The target is a TfoX N-terminal domain-containing protein from an Ardenticatenales bacterium, and the sequence used may be just one domain of it. Its site combines strands and loops rich in aromatic and methionine side chains with a positively charged C-terminal tail.

Target sequence: MTTSEEQYEEVVDELVFTEQVTPGKAFGMPCLYANGYLFAGLEAGELVMKLPEPERTRALKLPGASLFDPSGRDMPMREWVQVPVQHAALWNELAHAALAYIRSFPPKPPRTKRGKAEG

Starting binder, a nanobody numbered sequentially along its chain: EVQLVESGGGLVQPGGSLRLSCAASGVDVSGLVGGWFRQAPGKGREFVATHGSYGTYGRTNYADSVKGRFTISRDNAGNSVYLQMNSLRAEDTAVYYCLFESDPFDTDAPNVEYWGQGTQVTVSS

The predicted pose of the binder on its target:
Amino acid sequence: MTTSEEQYEEVVDELVFTEQVTPGKAFGMPCLYANGYLFAGLEAGELVMKLPEPERTRALKLPGASLFDPSGRDMPMREWVQVPVQHAALWNELAHAALAYIRSFPPKPPRTKRGKAEG
Amino acid sequence: EVQLVESGGGLVQPGGSLRLSCAASGVDVSGLVGGWFRQAPGKGREFVATHGSYGTYGRTNYADSVKGRFTISRDNAGNSVYLQMNSLRAEDTAVYYCLFESDPFDTDAPNVEYWGQGTQVTVSS
Repeated sequence: MTTSEEQYEEVVDELVFTEQVTPGKAFGMPCLYANGYLFAGLEAGELVMKLPEPERTRALKLPGASLFDPSGRDMPMREWVQVPVQHAALWNELAHAALAYIRSFPPKPPRTKRGKAEG
Repeated sequence: EVQLVESGGGLVQPGGSLRLSCAASGVDVSGLVGGWFRQAPGKGREFVATHGSYGTYGRTNYADSVKGRFTISRDNAGNSVYLQMNSLRAEDTAVYYCLFESDPFDTDAPNVEYWGQGTQVTVSS
């Protein structure tokens, strides 16, 4: 297990005490859900989080931090920040900010299903 | 009305290839995750592959049983997703369904799950 995976697991362990935080995967990326929404994950050894202001701007000032660009084509996702493991001491604080942010959203609406999925 | 229409299924010998297509109408799928599931007779629906949206996360993910043999791709201009199936085996026999659904990274998108009608793939000598 790499250092980033160990540090990520510490974030997961801390947040799982909350009944509404669920570990999972999205596109093979280990990630965390709350309130029906994805709010954090581990990508290429870095913590990826949906952050509100002012936390997003503050996180982006950390050396090596950037907006999350999973395509690699200079099309970064708004609000999503990727923070290198060298700042792992801040990961819990930032993950809590992301959790609080996602909890401020209305509950995820019921899924609209169409087609043969139900057969 | 949203419709997903699969095509490209058929009968093929073991070791053969097929290319499935799924064309969406009534919705712009460029912001949605595209995917393929399959259902063999007497079994539950099984995940095959997903392809992330262009603007959110363009990664692919595959079931272990198809890795190295199947390739998912998409054409957002053509509002479509594809599945190239190589080295087909008898156990790949199933009805294949395409799927477009909400991107898990996008909290502003509607929470949707759209399925096609299915196309039969039969791998038999």

Every structure and every effect on binding described here is computed, not measured. Each step mutates the working design, the best so far, and is compared with it. All mutations are in the binder.

Problem. What does G52->L/G55->D/F105->M/Y114->D, spanning CDR2 and CDR3, do to the starting design?

Solution. Computed binding goes down sharply, and the model finds no reliable placement for the binder. Binder F105 originally sits among target F27, M29, L38, F68, M77 and W80, a hydrophobic pocket that flexible methionine may fill less well. The glycines, grazing target F27 and M77, may lack room for side chains, while binder Y114 had rested against target R114. The blame cannot be divided among these mutations.

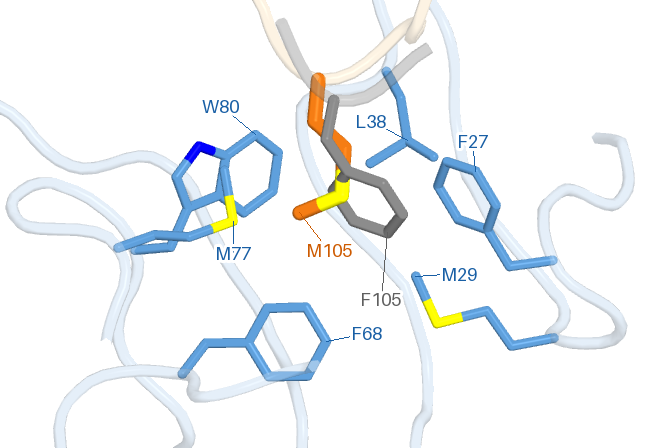
F105->M among target F27, L38, F68 and W80, with the old side chain gray, the new one orange and target residues blue. Here and below, any dashes link polar atoms that lie close in one sampled model; the discussion ignores those that don't recur across predictions.

Problem. How does the charge reversal D106->R in CDR3 fare?

Solution. Predicted binding is essentially unchanged, so the aspartate stays. It has no lasting contact with the target, and arginine only brushes target Y37. Elsewhere, binder R45 loses its hydrogen bond to the target A117 backbone and binder T107 leaves target K50. Position 106 seems too exposed for its charge to matter much.

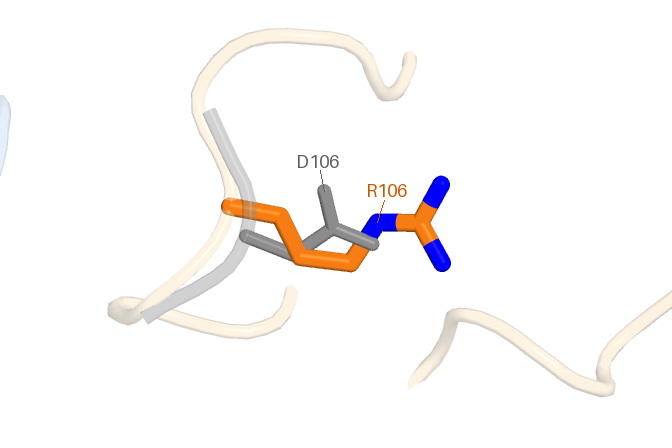
D106->R, with no target residue near enough to be drawn.

Problem. What follows from Y57->R/F105->W/T107->I/N111->Q, in CDR2 and CDR3?

Solution. The result is a large predicted loss, with no dependable model of the complex. Tryptophan may be too bulky for the pocket around binder F105. Glutamine's extra length could disrupt the hydrogen bonds from binder N111 to target R111 and the P109 backbone. Binder Y57 had skimmed target P70, and T107 had met target Y37, K50 and F105, but neither replacement can be judged separately here.

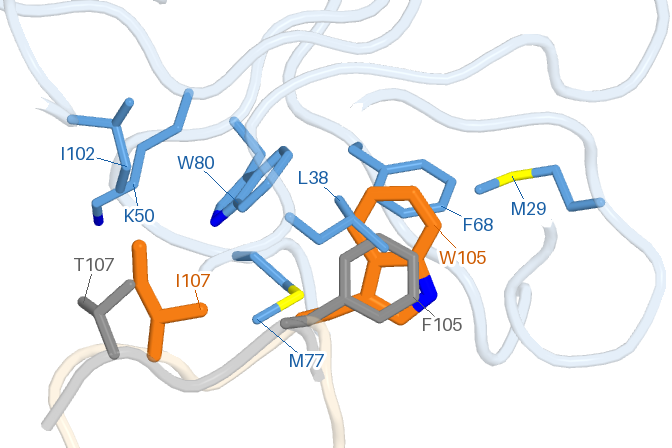
F105->W and T107->I near target L38, K50, F68, W80 and I102.

Problem. What happens with P104->Y alone, in CDR3?

Solution. This mutation is computed to be strongly unfavorable, and the binder no longer docks convincingly. The proline lies against target F27 and L38. Its compact ring probably fits that space and steers the neighboring binder F105 into its pocket, whereas tyrosine adds bulk and frees the backbone.

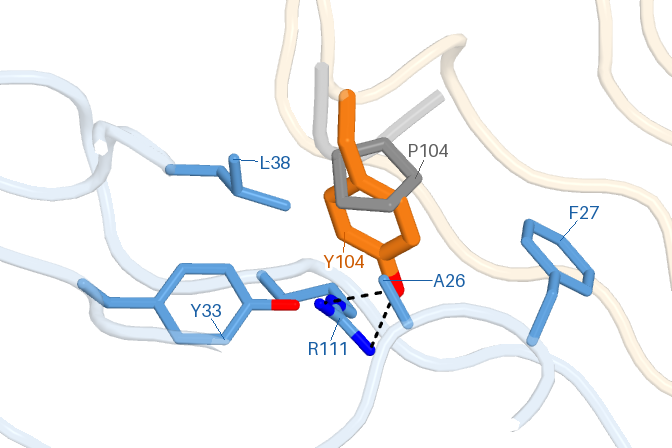
P104->Y beside target A26, F27, Y33 and L38.

Problem. How does Y54->R/G55->I/T56->S, all in CDR2, compare?

Solution. Computed binding holds level, and the mutations are not kept. Binder position 54 stays clear of the target, and I55 only grazes target M77, as glycine did. Binder S56 makes a new contact with target F27, while W115 loses one with target A117. These small changes bring no evident net benefit.

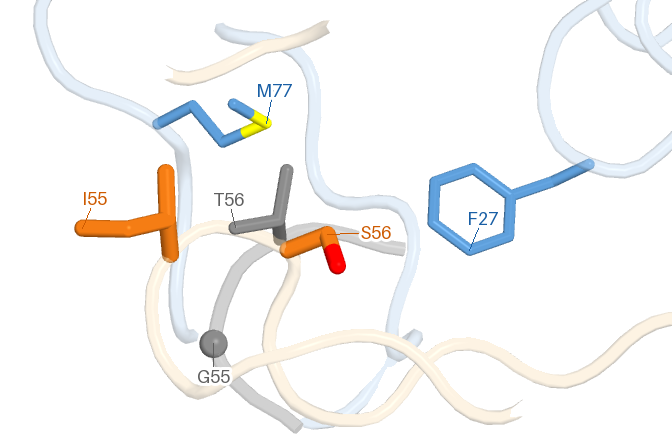
T56->S and G55->I with target F27 and M77.

Problem. What about G55->I/T56->S/Y57->K in the same loop?

Solution. This is a predicted gain, and all three mutations enter the working design. Where tyrosine skimmed target P70, binder K57 lies along target P70, M75 and M77. Lysine's long hydrocarbon stem can suit such a nonpolar surface while leaving its charge in water. Binder S56 again meets target F27, and R59 gains hydrogen bonds to the target F27 and P70 backbones, although binder F105 loses touch with target M29. Since I55 and S56 brought no gain in the previous step, K57 is the likely contributor, but that step also carried R54, so the comparison is imperfect.

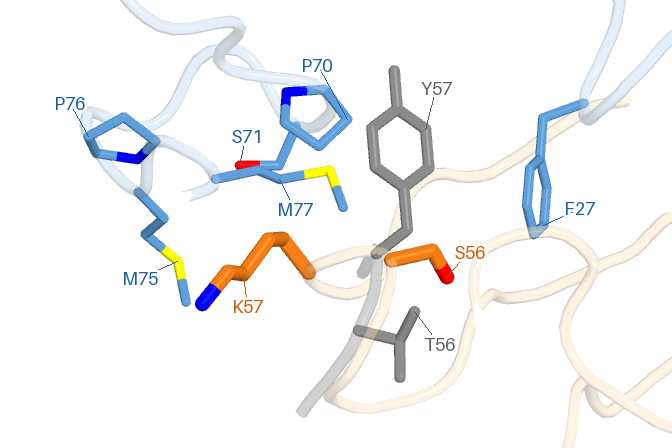
Y57->K and T56->S near target F27, P70, M75 and M77, with the old binder laid onto the new pose.

Problem. What is the effect of Y114->V, at the end of CDR3?

Solution. The prediction scarcely moves, and tyrosine is retained. Valine rests against target R114 just as tyrosine does, which suggests that this contact does not need an aromatic ring.

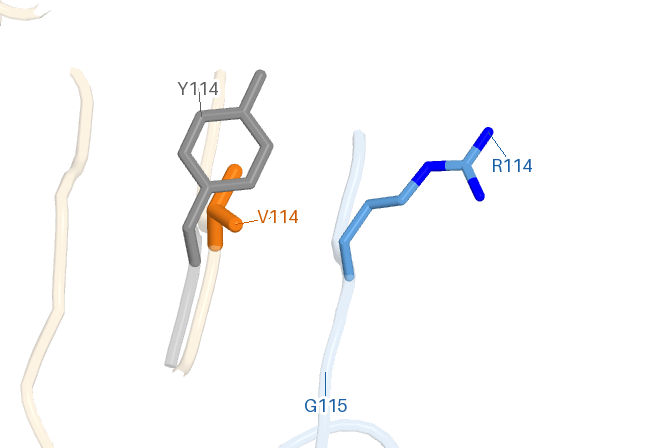
Y114->V next to target R114 and G115.

Problem. How does the design respond to D108->P in CDR3?

Solution. Computed binding goes up, and the proline is carried forward. The aspartate had no persistent partner, whereas binder P108 sits against the ring of target F105. Binder T107 now reaches target I102, A109 forms a backbone hydrogen bond to target Y37, and binder F105 regains target M29, though R59 gives up its bond to the target F27 backbone. Proline probably helps both by offering a nonpolar face and by holding the loop in a shape that fits.

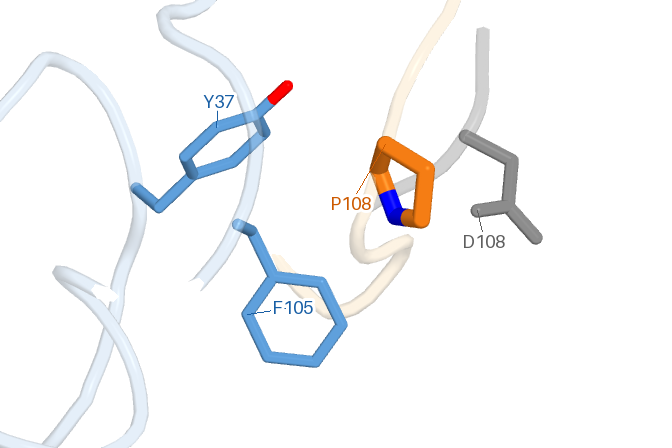
D108->P beside target Y37 and F105.

Problem. What does the extra carbon of V112->I do in CDR3?

Solution. It makes no appreciable predicted difference and is not adopted. Either side chain only brushes target T112, so the added bulk finds little to engage.

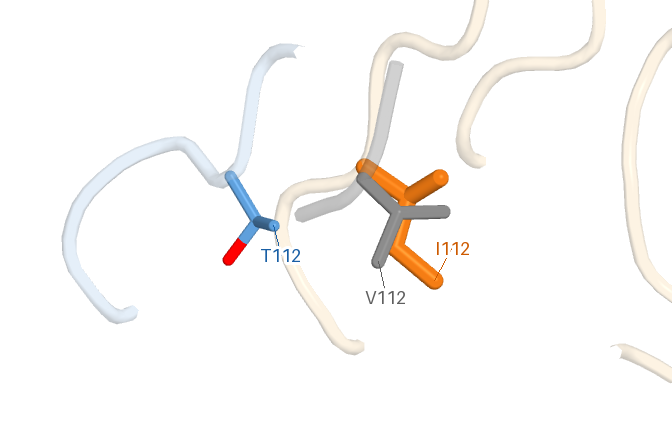
V112->I near target T112.

Problem. What comes of V33->A/S102->P/T107->I/V112->I, in CDR1 and CDR3?

Solution. The combination is computed to be favorable and becomes the working design. Binder I107 keeps threonine's contacts with target Y37, K50, I102 and F105 and adds W80, as might be expected of a larger hydrophobic group in a largely nonpolar hollow. Binder A33 still touches target F27, P102 comes lightly against target K108 and R111, and I112 remains peripheral.

Elsewhere, binder T50 meets target F27 and R59 recovers its bond to that residue's backbone, while binder F105 loses target M29 and W115 loses target G115 and K116. I107 is a plausible source of the gain, but it is not isolated, and it also appeared in an earlier, strongly unfavorable combination.

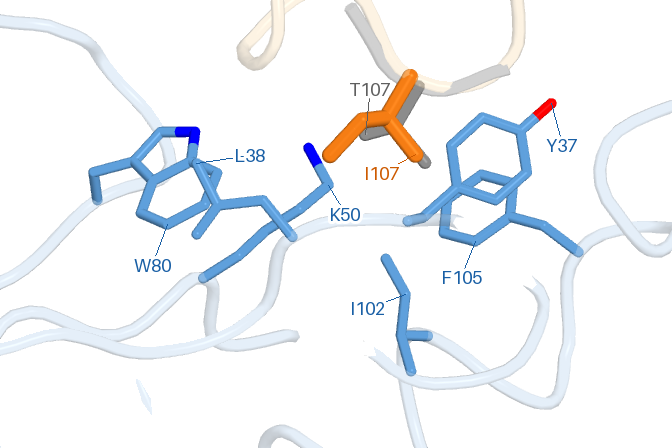
T107->I among target Y37, K50, W80, I102 and F105.

Problem. What happens when P108->F is made in CDR3?

Solution. Predicted binding goes down, so proline stays. By now the proline touches both target Y37 and F105, and phenylalanine keeps only the latter. Binder A109 loses its backbone hydrogen bond to target Y37, although I107 gains one. Binder I107 also slips from target I102, and N111 loses some contact with target P109. With both aspartate and phenylalanine faring worse, proline's shape seems to matter beyond its hydrophobicity.

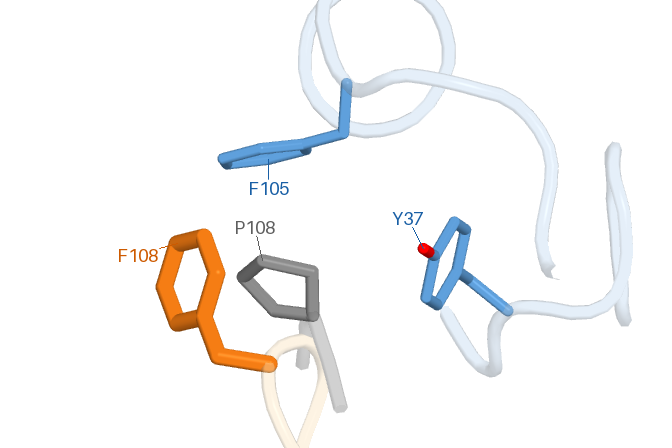
P108->F against target Y37 and F105.

Problem. How does G52->S/F105->Y/N111->I/E113->P, in CDR2 and CDR3, turn out?

Solution. Computed binding falls steeply, leaving no trustworthy pose. Tyrosine would bring a hydroxyl into the hydrophobic pocket, and serine adds a side chain near target F27. Isoleucine cannot make the side-chain hydrogen bonds of binder N111. Binder E113 forms a salt bridge with target R111 and pairs its backbone with target T112 and R114, whereas proline has neither the charge nor the backbone NH. Any of these could contribute.

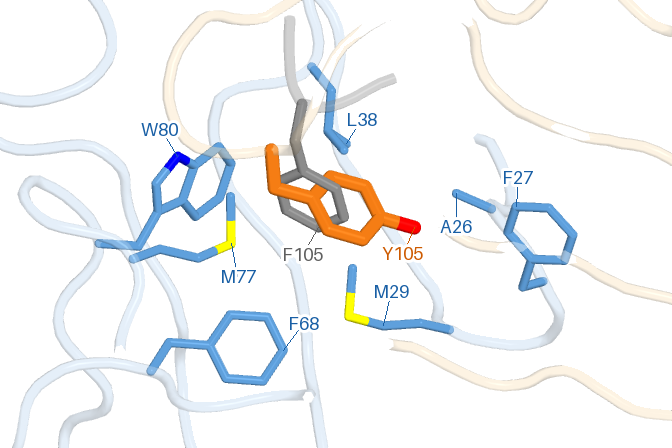
F105->Y among target F27, M29, L38, F68, M77 and W80.

Problem. What results from K57->Y/P102->S/I107->V/N111->A, in CDR2 and CDR3?

Solution. This is a predicted loss, and the working design stands. Binder A111 lacks asparagine's hydrogen bonds to target P109, R111 and T112. The shorter V107 no longer reaches target W80, though it gains a backbone hydrogen bond to target K50, and S102 only brushes target K108. Binder Y57 keeps lysine's partners and adds target S71 and a hydrogen bond to the M75 backbone, yet R59 loses its bonds to the target F27 and P70 backbones. A weaker hold on the tail and the hollow may outweigh the new contacts.

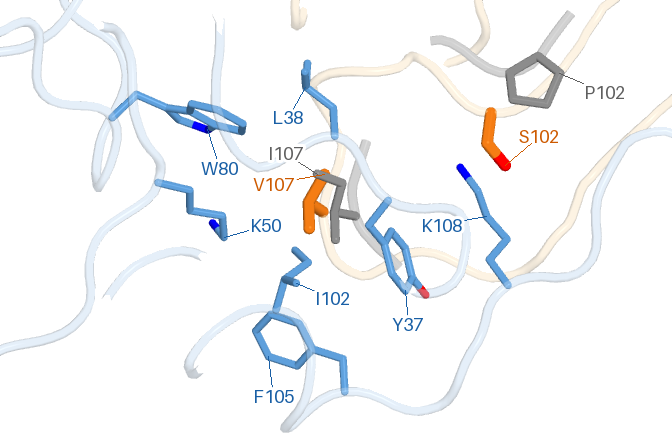
I107->V and P102->S near target Y37, K50, W80, I102 and K108.

Problem. How does K57->Y/I107->P/P108->D, in the same two loops, compare?

Solution. These mutations are computed to be very unfavorable. Binder P107 retains only target Y37 from isoleucine's partners, D108 has no stable contact, and A109 loses its backbone hydrogen bond to target Y37. Binder Y57 bonds to target R73 through the backbone but leaves P70, and S56 leaves target F27. The emptied hollow and the reversal of a favorable proline are likely causes, although their shares are unknown.

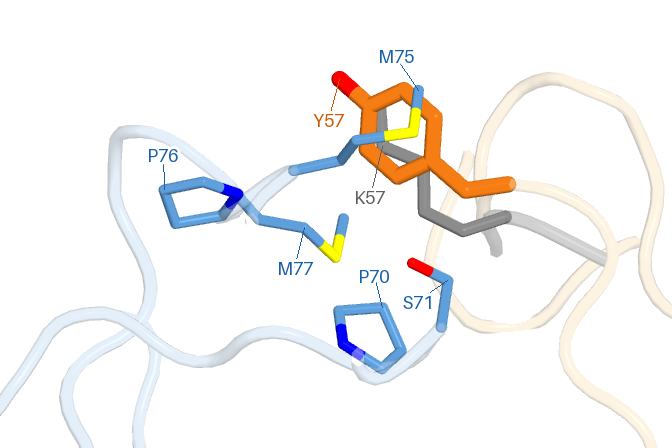
K57->Y beside target P70, S71, M75 and M77.

Problem. What is the outcome of R59->K/I107->S/P110->L, again in CDR2 and CDR3?

Solution. Another large predicted loss follows. Binder K59 preserves the salt bridge with target E43 but not arginine's hydrogen bonds to the target F27 and P70 backbones, so charge alone does not reproduce its contacts. Binder S107 hydrogen-bonds to target K50 while giving up W80 and I102, and L110 loses proline's light touch on target P109. Binder A33 and D103 also leave target F27. The new polar contacts apparently cannot make up for these losses.

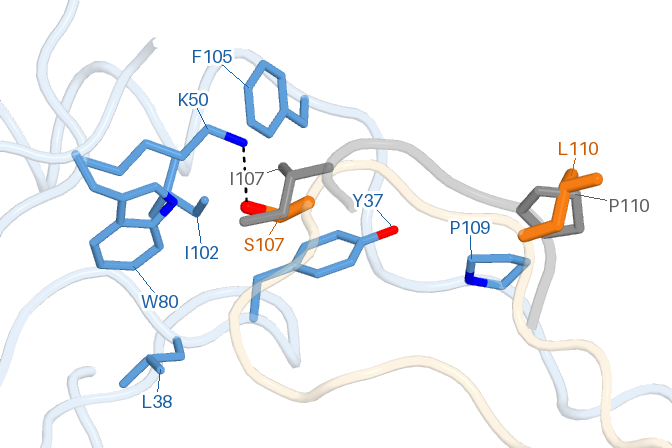
I107->S and P110->L near target Y37, K50, W80, I102 and P109.

The best design overall carries V33->A/G55->I/T56->S/Y57->K/S102->P/T107->I/D108->P/V112->I. Its computed binding is far better than that of the starting design, and its interface is predicted with confidence.

Final sequence: EVQLVESGGGLVQPGGSLRLSCAASGVDVSGLAGGWFRQAPGKGREFVATHGSYISKGRTNYADSVKGRFTISRDNAGNSVYLQMNSLRAEDTAVYYCLFEPDPFDIPAPNIEYWGQGTQVTVSS

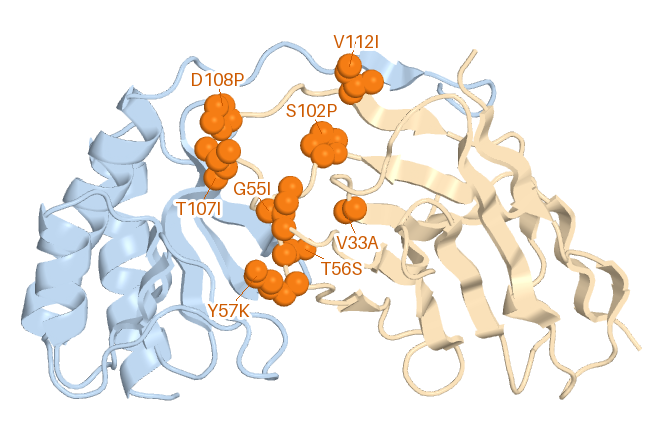
The whole final complex, with the target pale blue, the binder pale orange and side chains that differ from the start as orange spheres.

For this target, the predictions favor a hydrophobic CDR3 core: proline at binder position 104 against target F27, phenylalanine at 105 in the pocket of target L38, F68, M77 and W80, isoleucine at 107 reaching target W80 and I102, and proline at 108 against target Y37 and F105. In CDR2 they favor lysine at 57 along target P70, M75 and M77, and arginine at 59 to engage both target E43 and the nearby backbone. The target's basic tail is held by binder N111, by the acidic E101 and E113, which pair with target R111, and by backbone hydrogen bonds through binder W115.

Binder positions 106, 112 and 114 tolerate the single mutations tried. The predictions argue against a large aromatic at 104 or 108 and against aspartate at 108. Less certainly, because these changes came in groups, they also argue against replacing binder F105, N111 or R59, putting a smaller or polar side chain at 107, or interrupting the backbone pairing at 113.